A tyrosine on a loop of the target, the chromosome partitioning protein ParB from Bacillota, offered a binder both an aromatic ring to lean on and a hydroxyl to hydrogen bond with. The starting design was a helical minibinder of 79 residues. All structures and binding effects described here were computed, and none was measured.

Target sequence: MQLLTFSVEEAKNFSEQGCMEEWVHIFLKTVGENKEFSNGLKLERRYWLGPILISLNEINRCCGPEGNMEYQVPNTEWENQIKKFCEMLEKGWECPPLIVQHQSGKLIINDGNHRYEAMKRLGFKECWVILWDTKTPEYINKYVNDSYCRKKV

Starting binder sequence: MPRTIEELEELAERIENKDMPAREAAVLVLEAAKEYGGHYYLAQGARAIANSERRDEELALRFTDDIIRALIDRLKERR

The binder's third helix ran from that tyrosine, Tyr71, to a target helix bearing Glu36, Phe37 and Leu43, which the binder's fourth helix also met. Each variant was built on the best design so far, the incumbent, and compared with it. All swaps were in the binder.

## Variant 1: A43H and F63I

With A43H in helix 3 and F63I in helix 4, the variant scored far below the starting design. Binder Ala43 had rested against target Tyr71, and binder Phe63 against target Asn39 and Leu43. Histidine may have crowded the tyrosine, but no reliable complex emerged, and neither swap could be singled out.

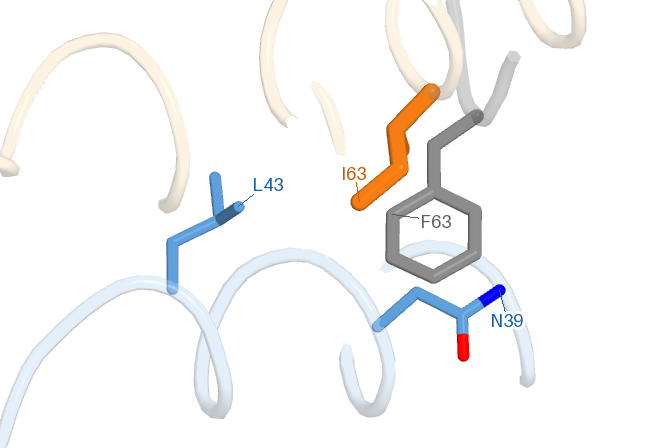
F63I near target Asn39 and Leu43, with the old side chain gray, the new one orange and target residues blue. Throughout, dashed lines are the polar contacts of just the one model drawn; the text goes by what most predictions agree on, which may be fewer bonds.

## Variant 2: Y41K

Predicted affinity rose with Y41K in helix 3, making this the incumbent. The binder's tyrosine had lain against target Asn34. Lysine kept that contact and added a hydrogen bond to the backbone of target Gly32, suggesting that this polar edge suited a flexible donor better than a ring.

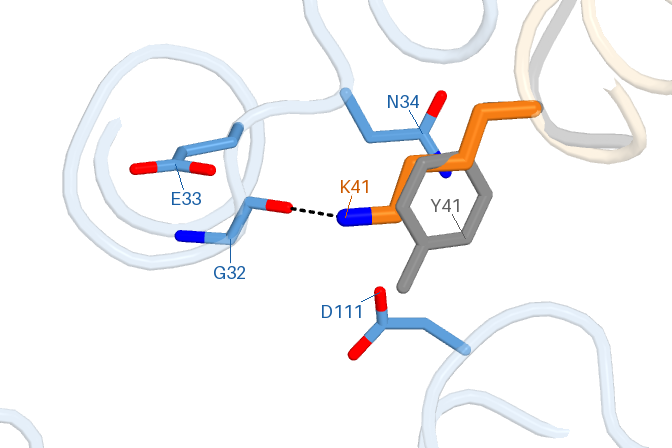
Y41K beside target Gly32, Glu33, Asn34 and Asp111.

## Variant 3: L30V

L30V in helix 2 scored level with the incumbent and was not kept. Leucine had grazed target Tyr71, and the shorter valine made no lasting contact. The binder also lost polar links to target Glu70, Tyr71 and Gln72, while its Ala60 gained contact with Leu43. These shifts did not readily explain the tie.

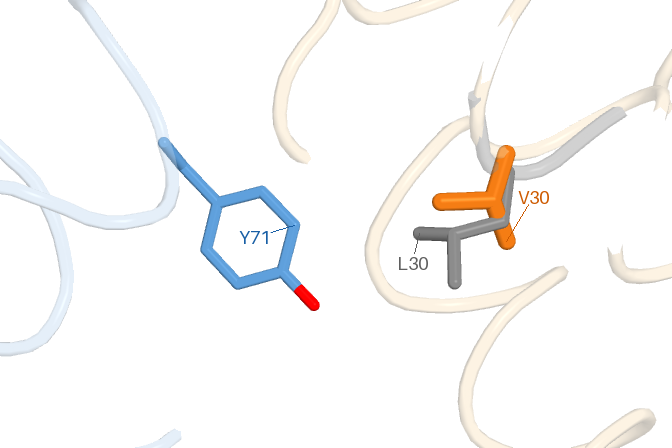
L30V near target Tyr71.

## Variant 4: G37K and G45A

G37K, in the loop before helix 3, and G45A, within that helix, gave a better predicted binder and were carried forward. Both glycines had only brushed the target. Lysine now lay along target Gln72 and Pro74, alanine met Glu36 and Phe37, and binder Gln44 gained a hydrogen bond to target Asn110. Filling gaps probably helped, as might alanine's preference for helices, though the credit could not be divided.

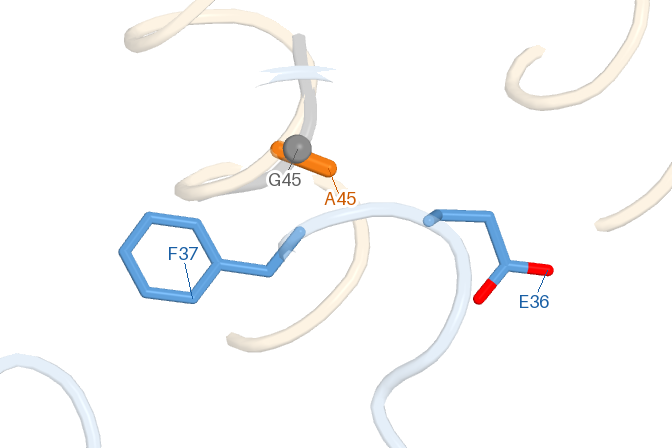
G45A beside target Glu36 and Phe37.

## Variant 5: R47K

R47K in helix 3 left predicted affinity about the same, so arginine stayed. Lysine preserved the salt bridge to target Glu70 but dropped the hydrogen bond to Tyr71, which apparently contributed little.

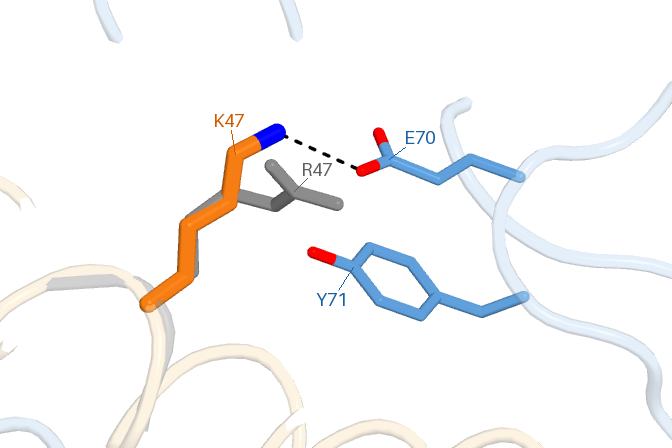
R47K with target Glu70 and Tyr71.

## Variant 6: L30F, G38F, F63Y and R78I

Together, L30F, G38F, F63Y and R78I were expected to hurt binding and were discarded. Binder Phe30 reached target Tyr71, Tyr63 retained Asn39 and Leu43, and Ile78 gave up a faint touch on Glu77.

In the binder's loop, Phe38 met target Pro74 and Glu77 but lost glycine's backbone hydrogen bond to Gln72. Binder Gln44 also lost a hydrogen bond to Asn110. The added packing may not have repaid these losses.

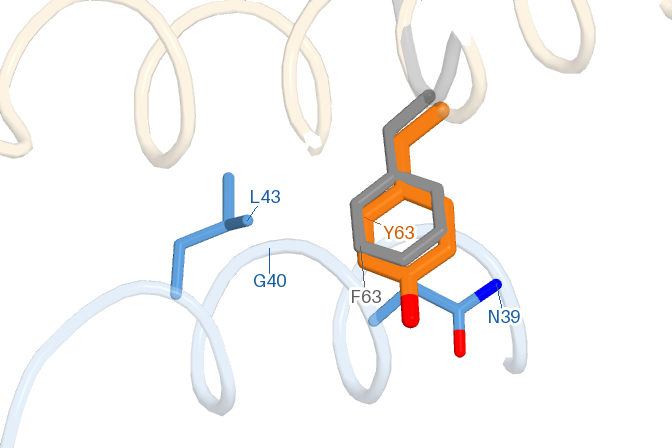
F63Y near target Asn39, Gly40 and Leu43.

## Variant 7: G38I and R54P

The loop swaps G38I and R54P produced a poorer predicted binder, and the incumbent stood. Proline settled against target Leu43, which arginine had only skimmed. Isoleucine touched target Pro74, but the backbone bond to Gln72 vanished, along with binder Lys37's contact with Pro74 and a Gln44 hydrogen bond to Asn110. Glycine allows backbone angles that other residues resist, so this loop may have depended on it.

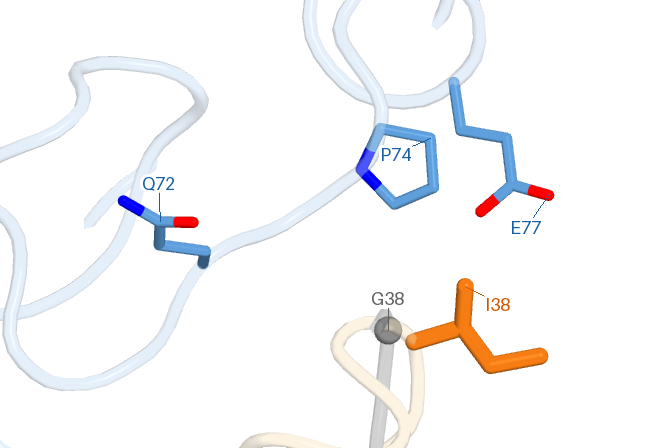
G38I near target Gln72, Pro74 and Glu77.

## Variant 8: Y40A, K41G, A48V and R54P

Y40A, K41G and A48V in helix 3, with R54P in the following loop, scored above the incumbent and replaced it. Binder Val48 kept alanine's contacts with target Phe37 and Gly40 and extended to Leu41 and Trp132, a hydrophobic patch suited to its branched side chain. Pro54 again met target Leu43, and binder Gln44 gained contact with Phe37.

The other swaps removed bulk. Binder Ala40 kept target Cys63 and Tyr71 but gave up Val73 and His114. Gly41 replaced lysine's contacts with a backbone hydrogen bond to target Asn34. The helix may have seated more snugly, although no swap was tested alone.

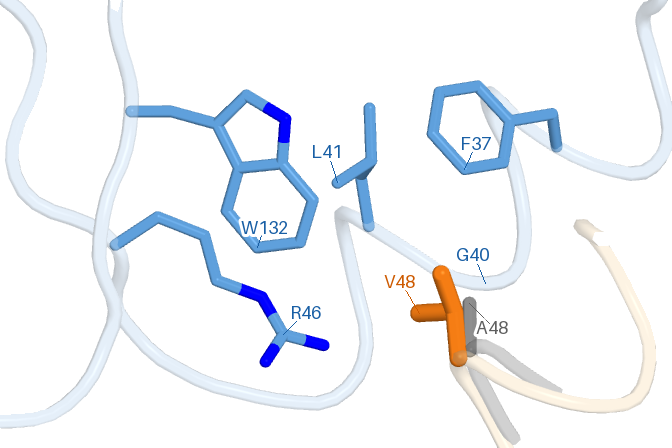
A48V among target Phe37, Gly40, Leu41, Arg46 and Trp132.

## Variant 9: K34R and A70K

Predicted affinity held steady with K34R in helix 2 and A70K in helix 4, and neither was adopted. Arginine kept lysine's salt bridge to target Glu70 and contact with Tyr71, adding a hydrogen bond to the Glu70 backbone. Binder Lys70 formed a salt bridge with target Glu36, which alanine had hardly reached. Such pairs compete with water, perhaps explaining the lack of gain.

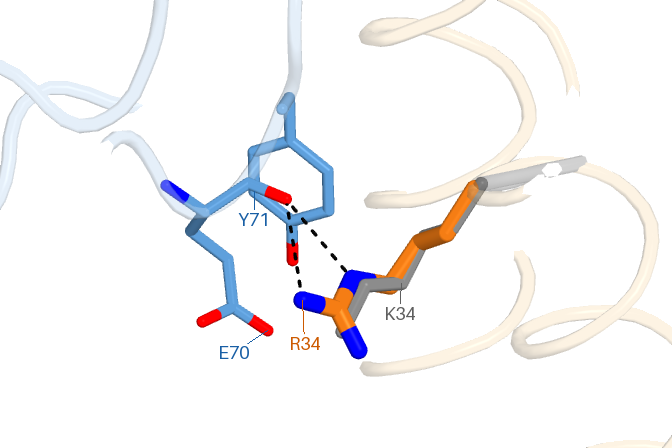
K34R with target Glu70 and Tyr71.

## Variant 10: L42A, A45L, R47H and R55P

Predicted affinity fell sharply with L42A, A45L and R47H in helix 3 plus R55P in the next loop, and all were dropped. Previously, binder Leu42 had contacted target Glu36, Ala45 had met Glu36 and Phe37, Arg47 had bonded to Glu70 and Tyr71, and Arg55 had grazed Leu43. The variant could not be placed with confidence. Leucine crowding alanine's space and histidine's weaker charge were plausible causes, but untested ones.

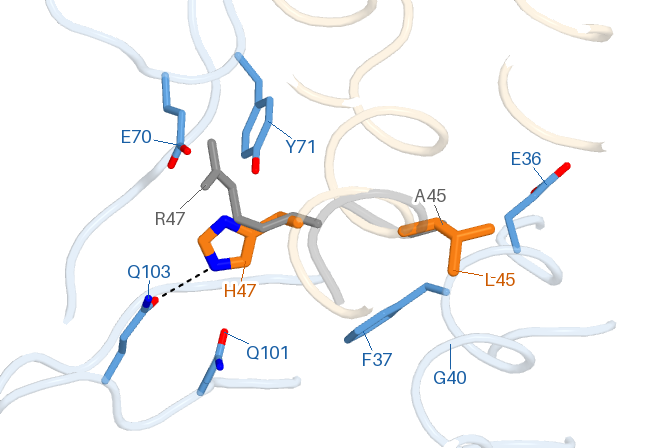
A45L and R47H near target Glu36, Phe37, Gly40, Glu70 and Tyr71.

## Variant 11: K34A

K34A in helix 2 scored on a par with the incumbent and was set aside. Alanine lost the salt bridge to target Glu70 and scarcely reached Tyr71. That bridge seemed dispensable, possibly because binder Arg47 also paired with Glu70.

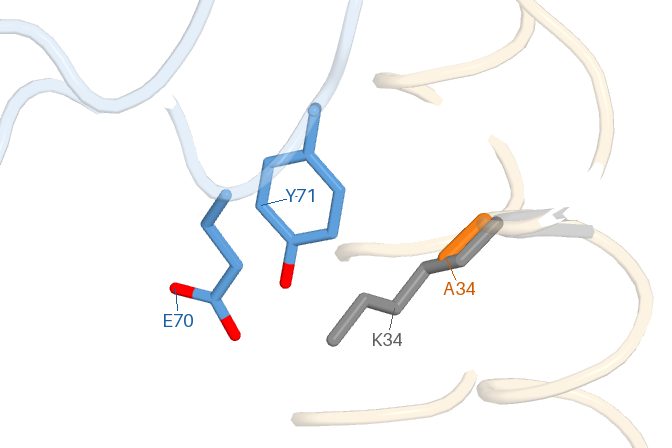
K34A near target Glu70 and Tyr71.

## Variant 12: F63Y

On its own, F63Y in helix 4 was expected neither to help nor to hurt, and phenylalanine remained. Both rings lay against target Asn39 and Leu43, with no new bond from the hydroxyl. This swap was therefore an unlikely cause of the decline in variant 6.

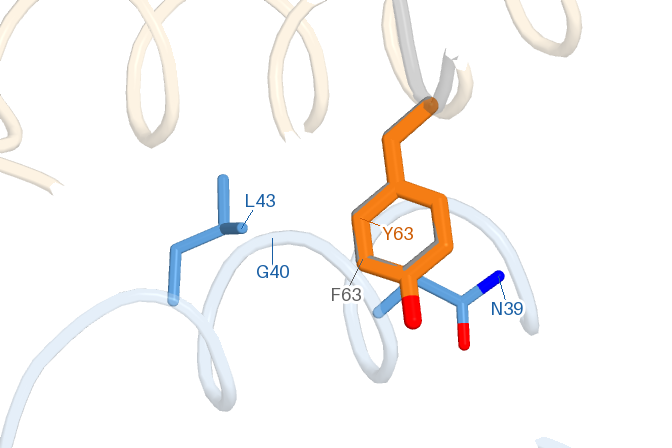
F63Y beside target Asn39, Gly40 and Leu43.

## Variant 13: K34Q

K34Q in helix 2 made an equally good predicted binder, leaving the incumbent in place. Glutamine exchanged the salt bridge for hydrogen bonds to target Glu70 and still touched Tyr71, while binder Arg78 paired with target Glu77. Position 34 again appeared not to need a charge.

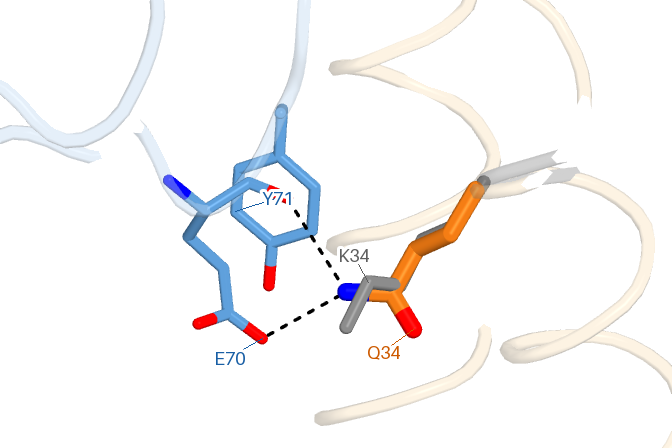
K34Q with target Glu70 and Tyr71.

## Variant 14: Q44E and F63R

Q44E in helix 3 and F63R in helix 4 scored about even with the incumbent and were not retained. Glutamate hydrogen bonded to target Tyr71 and Asn110 and touched Cys62, but lost glutamine's contact with Phe37 and, lacking a donor, its bond to the Asn110 backbone. Binder Arg63 kept target Asn39 but left Leu43.

Binder Arg47 turned from target Glu70 and Tyr71 to Gln101, and Arg78 paired with Glu77. Gains and losses may have cancelled.

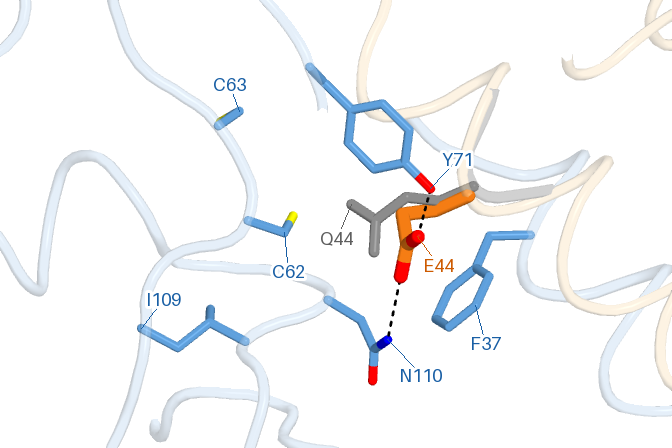
Q44E among target Phe37, Cys62, Cys63, Tyr71, Ile109 and Asn110.

## Variant 15: P54F and A60G

Predicted affinity barely moved with P54F in the loop and A60G in helix 4, so the incumbent stayed. Phenylalanine covered target Leu43 as proline had, while glycine gave up most of alanine's contact with it. With several binder residues around that leucine, a small loss may have been easy to absorb.

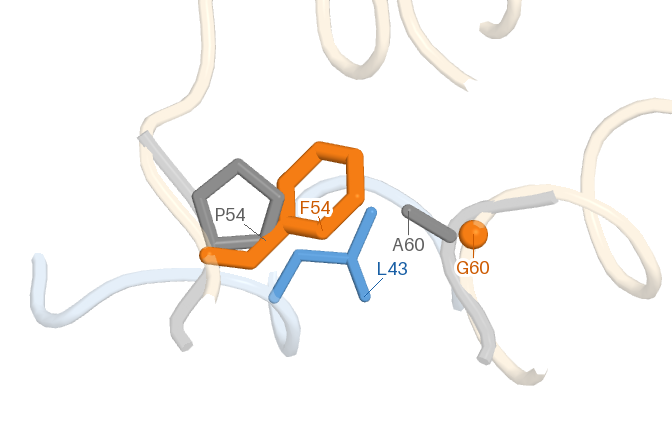
P54F and A60G around target Leu43.

## Variant 16: E53K and P54Y

The neighboring loop swaps E53K and P54Y scored much like the incumbent and went no further. Lysine kept the backbone hydrogen bond to target Glu44 and removed a close pairing of negative charges, while tyrosine took over proline's contact with Leu43. The repulsion had perhaps been mild, screened by water.

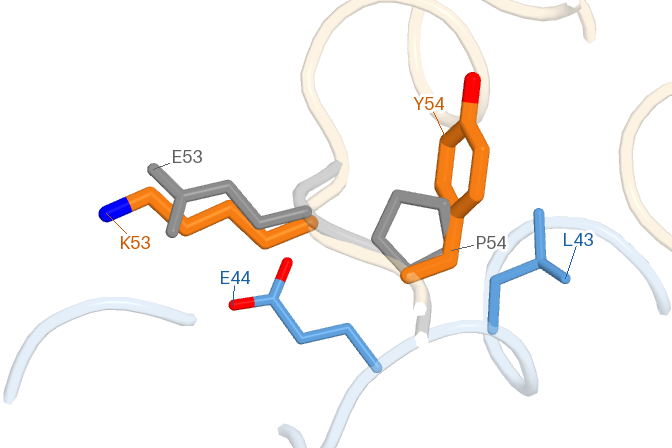
E53K and P54Y beside target Leu43 and Glu44.

## Variant 17: K34Y, K37Q, I49L and E53F

Combining K34Y, K37Q, I49L and E53F gave a far poorer predicted binder, which was rejected. In the incumbent, Lys34 had met target Glu70 and Tyr71, Lys37 had met Gln72 and Pro74, Ile49 had touched Leu43, and the Glu53 backbone had bonded to Glu44. Both ends of the interface changed at once, and without a dependable model of the complex the cause stayed unclear.

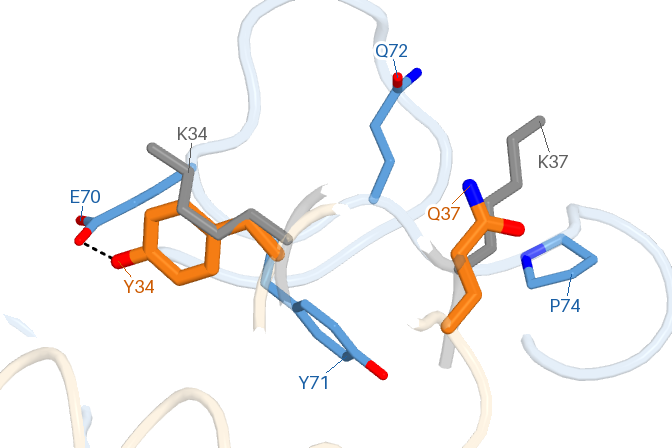
K34Y and K37Q near target Glu70, Tyr71, Gln72 and Pro74.

## What the target wants from a binder

The best design was variant 8, which carried G37K, Y40A, K41G, G45A, A48V and R54P. It scored far above the start, with a confidently predicted interface.

Final binder sequence: MPRTIEELEELAERIENKDMPAREAAVLVLEAAKEYKGHAGLAQAARVIANSEPRDEELALRFTDDIIRALIDRLKERR

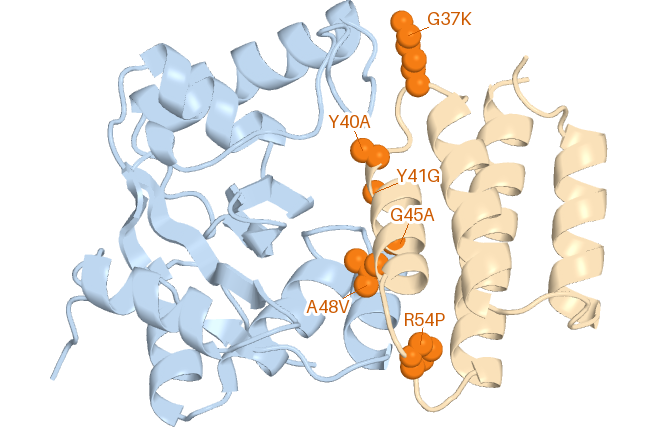
The final complex, with the target pale blue, the binder pale orange and side chains that differ from the start as orange spheres.

The predictions favored a closely fitted helix 3: small residues at binder positions 40, 41, 43 and 45, valine at 48 against target Phe37, Leu41 and Trp132, and a hydrogen bonding side chain at 44 facing Asn110. Arginine or lysine served at 47, opposite Glu70. In the preceding loop, they favored Lys37 along target Gln72 and Pro74, followed by Gly38.

Target Leu43 was covered by nonpolar binder residues at 49, 54, 59, 60 and 63, with some latitude at 54, 60 and 63. Binder position 34 accepted lysine, arginine, glutamine or alanine, and extra salt bridges brought no evident predicted gain. The predictions argued against replacing Gly38 with a bulky residue or enlarging Ala43 or Ala45, although each of those warnings came from variants with several swaps.